User: The target is a transcriptional antiterminator from Bacillota, possibly a single domain of it. What site is the nanobody modelled on?

Target: MRPLSLELRLQLLQESGQISPEVAELTRWILKRVEERYGIAVTEENGAMFTTHLAVALQRLRSGEAIDQMLAEGLAEVKAYPEEWAFVNEVVAGEAGRRLGVTVPEAEIGFLAAHLITLVRPDGP

Starting nanobody: QLQLVESGGGLVQAGGSMRLSCAASRNISKDEVGWHRQAPGKQRELVAKILGRLTSFADSVKGRFTISRDNTKNTVYLQMNSLKVEDTAVYYCAASDTLTGDEYWGQGTQVTVSS

In silico complex, binder last:
């Protein structure tokens, strides 16, 4: 079934066993924080990739399968967007620690921030 | 629809080098592209990924593999140096459309590292 909404997308990921209910709920919470922080609506049209990457990344961290290293290249480019970098470190990684007991490695913060930048800056980078 | 075709695999001696190519049927400059591998009897694992200039690698290949992209050819490369027998696997490329979230996979290319 092709998703028609982010909620259906999350339901499909959960029903297929790709994410747990806790990861799905954390993902919903984070999407709401993005909408509030950036003053945007996050929808299937603009947010499908961010939503899927976020949910799958959180699930991998919960299961211990995360990539835990990153080459220095590319991080400087992402860190040039300090608001998105801070949001992922403080809101996403912080809440993942509180709800899931996981630490988000810097490599994953970088990819999450890159996806967030794409979501909230449709004319760039 | 995106089609991905891997190439460049084969037989190589331990310590050798090999470059894999993932050719795409459209521009993938904004997509997240990853290389995965699956050895016999093992689960498929993410080896490397690239999004824009951002790259990351599994610990097992750190310092030995690099990933790059040639957008004029819609191709992503995995350069594998200092190959070890444990790098023997079928290597797959996968791309995720950053706007739609759709994921696409190639059919894979065999890499065999002999001692």

Expert: A mostly helical surface, where the target's Met49, His53, Phe111 and His115 lie near an extended stretch around Asp68 to Met70. The structures, and every verdict on whether binding rises, falls or holds, are computed rather than measured. Numbering runs sequentially along each chain, not by an antibody scheme. Each design is compared with the parent sequence, the best so far.

User: What do K49V, L54K and L99K do?

Expert: They are predicted to be severely damaging, leaving no reliable binding mode. The binder's Leu54, in CDR2, had nestled among the target's Met70, Gly74, Gly110 and Phe111. A charge probably suits that nonpolar patch poorly, though the other substitutions may contribute.

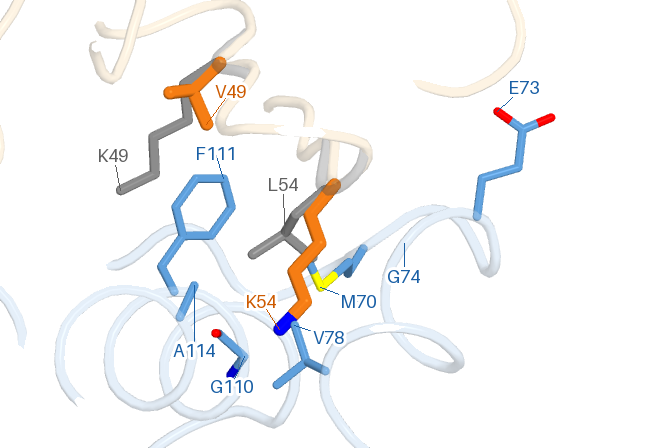
L54K and K49V overlaid on the parent's pose near target Met70 and Phe111, with old side chains gray, new ones orange and target residues blue. Here and below, any dashes link polar atoms that lie close in one sampled model; the text goes by what most predictions agree on, which may be fewer bonds.

User: And L99T with G101A?

Expert: This CDR3 pair is computed to be favorable and becomes the parent sequence. Position 99 stays peripheral, while the binder's Ala101 rests against the target's Ala48 and Met49, where glycine made little contact. The added methyl may help, but its effect isn't isolated.

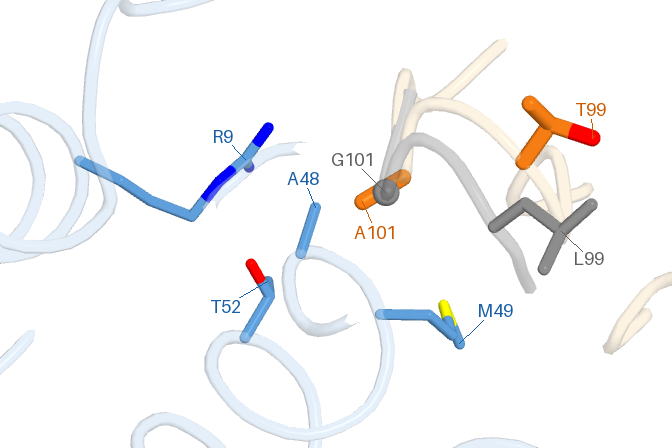
G101A and L99T, with target Arg9, Ala48 and Met49.

User: What about E103F?

Expert: It is predicted to be advantageous and is carried forward. The binder's Glu103, in CDR3, had no steady partner, whereas phenylalanine lies against the target's His53 and Val56. Covering that surface with a ring plausibly outweighs the packing lost at the binder's Ala101.

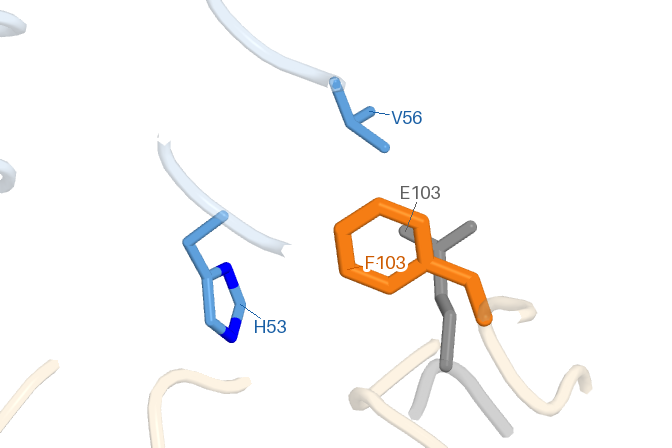
E103F beside target His53 and Val56, with the old binder overlaid on the new pose.

User: How does L51V fare?

Expert: It is computed to be strongly unfavorable, with no dependable pose. The binder's Leu51, in CDR2, touched the target's Phe111 and His115. Valine is also hydrophobic, but probably too short to span them.

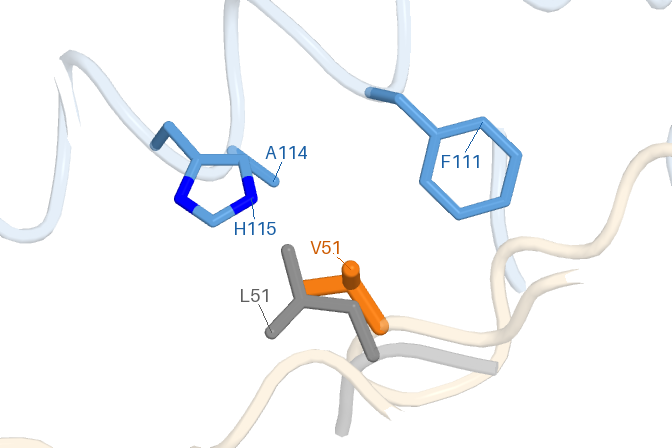
L51V near target Phe111, Ala114 and His115.

User: And T100S?

Expert: It is predicted to be tolerated, without a gain, so the parent sequence stands. The binder's Ser100 makes a backbone hydrogen bond to the target's Arg9, where the parent's threonine had no steady contact.

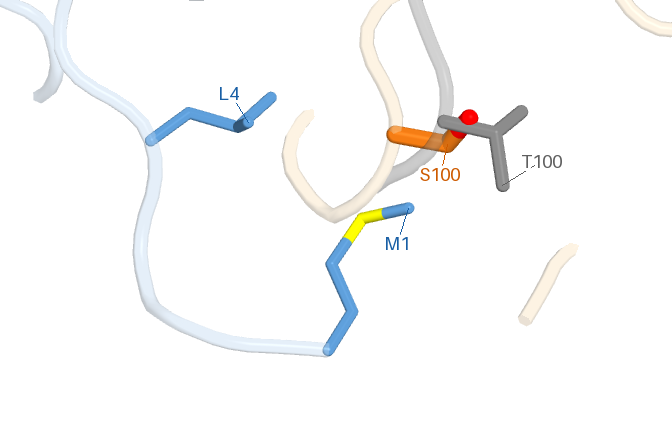
T100S with target Met1 and Leu4.

User: What happens with E32G and F57M?

Expert: The design is predicted to be very damaging and finds no convincing placement. The binder's Glu32, in CDR1, hydrogen-bonded to the target's His53 and His115, while its Phe57 only brushed the surface. Losing the glutamate therefore seems the likelier cause.

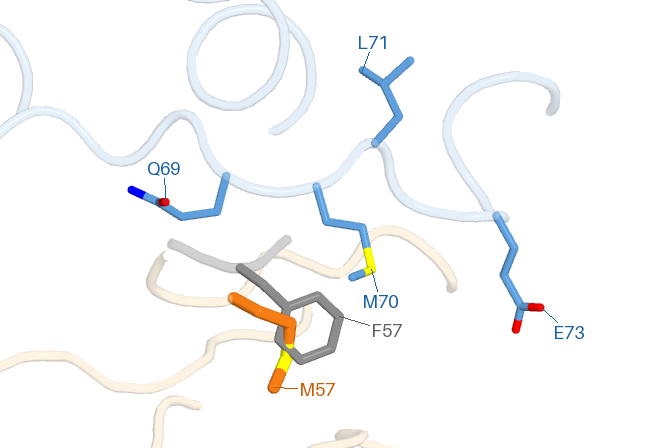
F57M near target Gln69, Met70 and Leu71.

User: K49F, R53Y and F57Y?

Expert: Together they are computed to be highly unfavorable, and the pose becomes uncertain. The binder's Lys49 and Arg53 formed salt bridges with the target's Glu108 and Glu77, respectively. Neutral rings cannot replace those charge pairs, which may explain the drop.

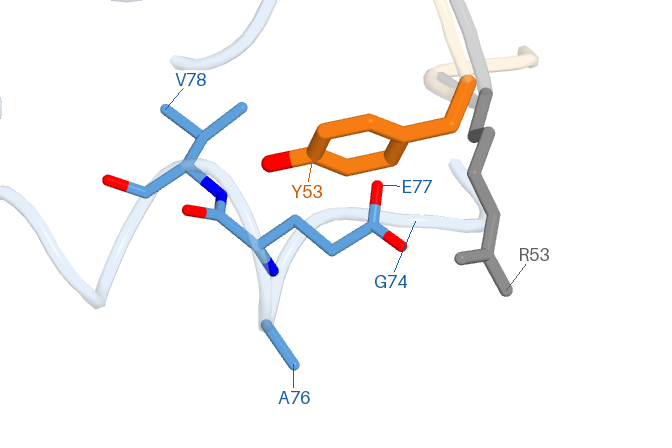
R53Y overlaid on the parent's pose near target Glu77 and Val78.

User: How about R53W with S56Y?

Expert: This pair is predicted to be severely damaging, with no trustworthy complex. Tryptophan removes the salt bridge to the target's Glu77, and tyrosine may crowd the space where the binder's small Ser56 met the target's Phe111.

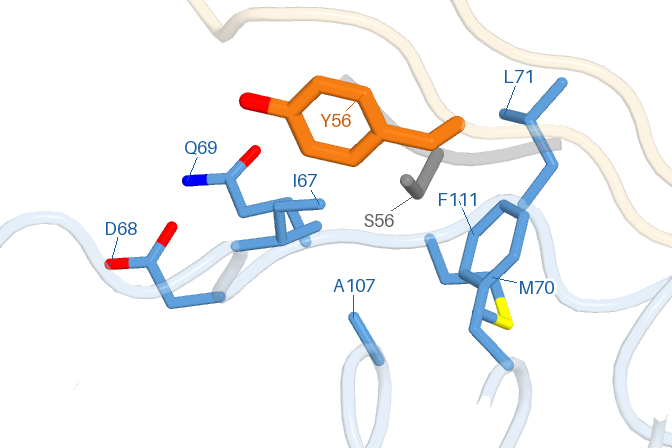
S56Y among target Ile67, Met70 and Phe111.

User: And I50W with F103I?

Expert: They are computed to be strongly unfavorable, and the nanobody sits differently. Its residue 103 leaves the target's His53 and Val56 for Asp68 and Met70. Its Ile50 had grazed the target's Phe111, and tryptophan finds no steady partner. Either substitution could drive the shift.

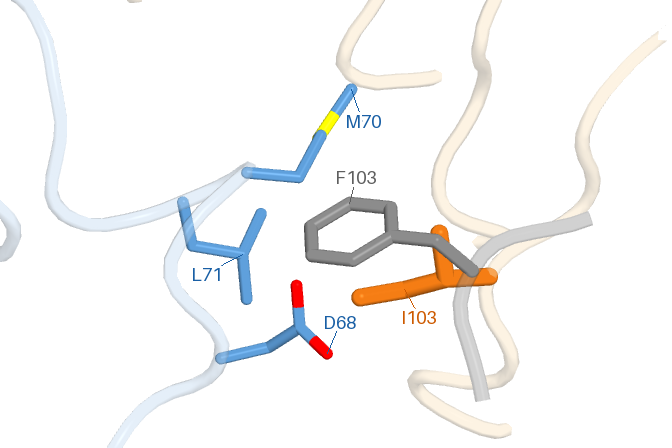
F103I near target Asp68 and Met70, with the old binder overlaid on the new pose.

User: What of D31N, D97Y and D102R?

Expert: The set is predicted to be very damaging. The binder's Asp102 hydrogen-bonded to the target's Gln18, which arginine merely skims, while binder positions 31 and 97 stay marginal. That bond and three lost negative charges may matter, but the contacts hardly explain so large a drop.

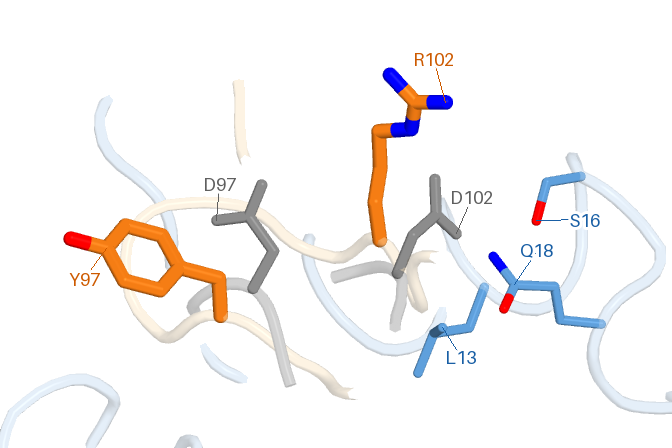
D102R and D97Y, with target Leu13, Ser16 and Gln18.

User: What do S56G, T98Q and T100S do?

Expert: They are computed to be favorable, giving a new parent sequence. The binder's Gln98 keeps threonine's contacts with the target's Arg9 and Met49, reaches Ala48 and hydrogen-bonds to Arg2. The binder's Gly56 gives up packing against the target's Phe111, but neighboring Phe57 gains a backbone hydrogen bond with the target's Asp68, perhaps because glycine allows a closer approach. T100S, neutral alone, again bonds to the target's Arg9.

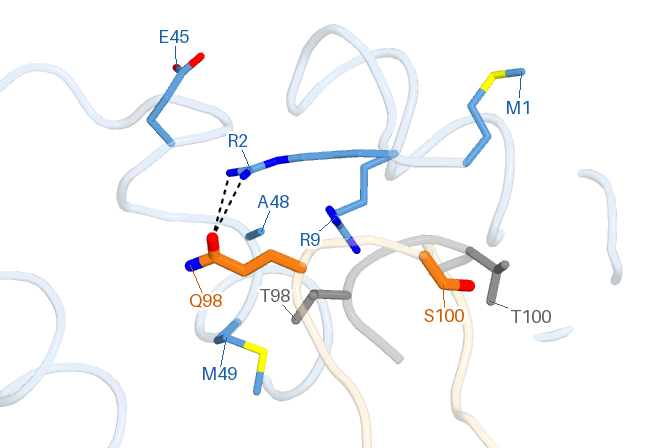
T98Q and T100S, with target Arg2, Arg9, Ala48 and Met49.

User: And L51W with S96V?

Expert: This design is computed to be unfavorable. The binder's Trp51 keeps leucine's partners and adds the target's Ala114, but its Val96 cannot make serine's hydrogen bond to the target's His53. The binder's Gln98 also loses its hydrogen bonds, so the polar losses may outweigh the new contacts.

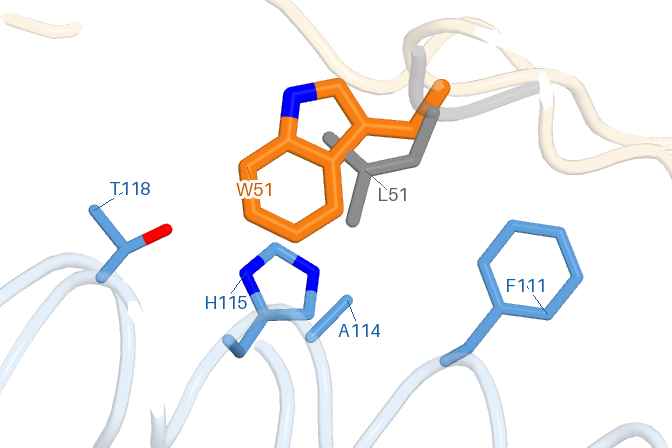
L51W near target Phe111, Ala114 and His115.

User: E32L, T55S and D102G?

Expert: These are predicted to be severely damaging. The binder's Leu32 touches the target's His53 and Phe111 but cannot hydrogen-bond to the histidines, and its Gly102 loses the bond to the target's Gln18. A new backbone bond from the binder's Ser55 to the target's Leu71 apparently fails to compensate.

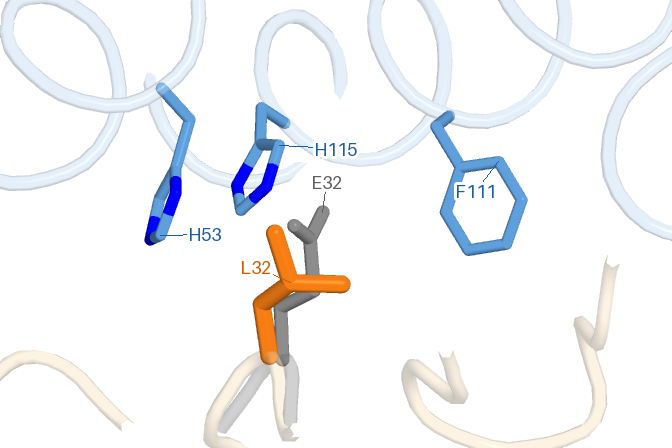
E32L among target His53, Phe111 and His115.

User: How does Q98L fare?

Expert: It is computed to be neutral and isn't kept. Leucine loses the hydrogen bond to the target's Arg2, yet still lies against Arg2 and Met49 and keeps the backbone bond to Arg9. Glutamine's amide thus appears dispensable.

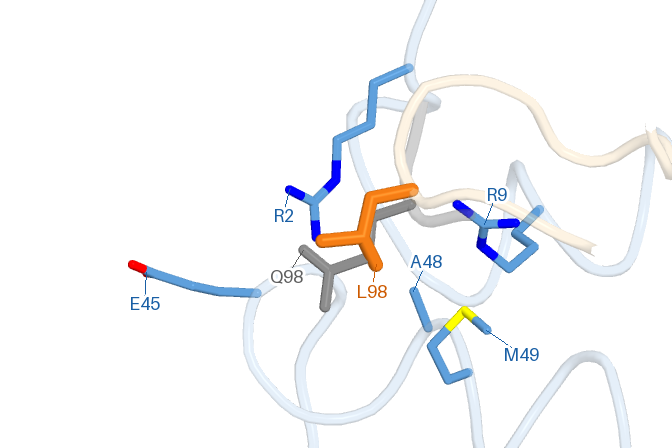
Q98L with target Arg2, Arg9 and Met49.

User: What about F57Y with Q98P?

Expert: The pair is predicted to be advantageous and joins the parent sequence. The binder's Tyr57 pairs its backbone with the target's Gln69 as well as Asp68, and its packing moves from Met70 to Gln69. The binder's Pro98 keeps the contacts with the target's Arg9 and Met49 and may stiffen CDR3. Neither substitution can take sole credit.

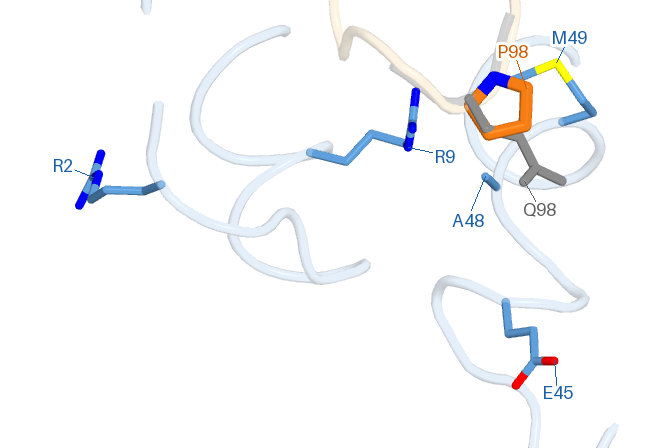
Q98P with target Arg2, Arg9 and Met49.

User: And G56S with F103E?

Expert: Restoring these starting residues is computed to be strongly unfavorable, leaving no reliable pose. The binder's Phe103 had covered the target's Thr52, His53 and Val56, while its Gly56 made only glancing contact. Losing the ring is a likely cause, given the E103F result, though serine may contribute.

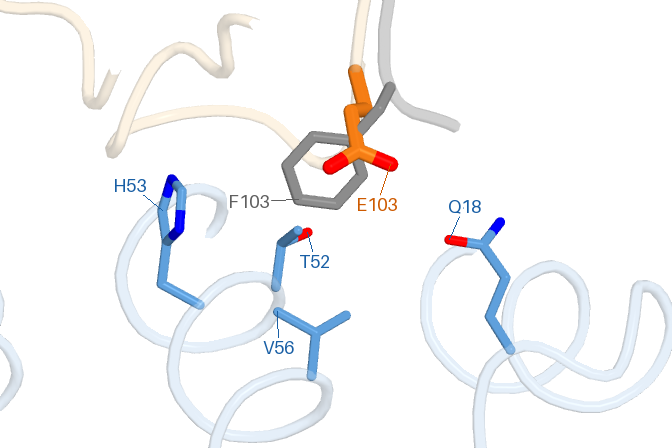
F103E overlaid on the parent's pose near target Thr52, His53 and Val56.

User: Which design ranks highest overall?

Expert: The one carrying S56G, F57Y, T98P, L99T, T100S, G101A and E103F. It is computed to be far more favorable than the start, with a confidently modelled interface.

Final nanobody: QLQLVESGGGLVQAGGSMRLSCAASRNISKDEVGWHRQAPGKQRELVAKILGRLTGYADSVKGRFTISRDNTKNTVYLQMNSLKVEDTAVYYCAASDPTSADFYWGQGTQVTVSS

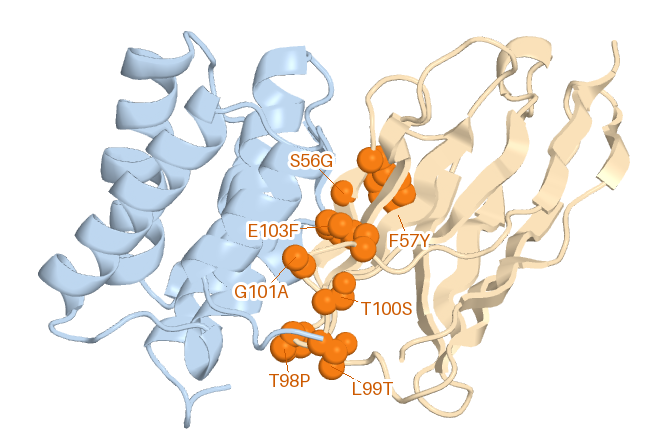
The final complex, with the target pale blue, the binder pale orange and side chains that differ from the start as orange spheres.

User: What does this target want from a binder?

Expert: The predictions favor well-fitted hydrophobic side chains: the binder's Phe103 against the target's His53 and Val56, and its Leu51 and Leu54 around the target's Phe111. Single substitutions support positions 51 and 103, while the case for the others rests on combined changes.

They also favor matched polar partners: binder Glu32 with target His53 and His115, binder Asp102 with target Gln18, and binder Lys49 and Arg53 with target glutamates. The binder's Gly56 and Tyr57 accompany backbone pairing with the target's strand, and its position 98 accepts several side chains while contacting the target's Arg9 and Met49.

In the binder, the predictions argue against shortening Leu51, putting charge at 54 or 103, adding bulk at 56, or trading those polar partners for nonpolar side chains.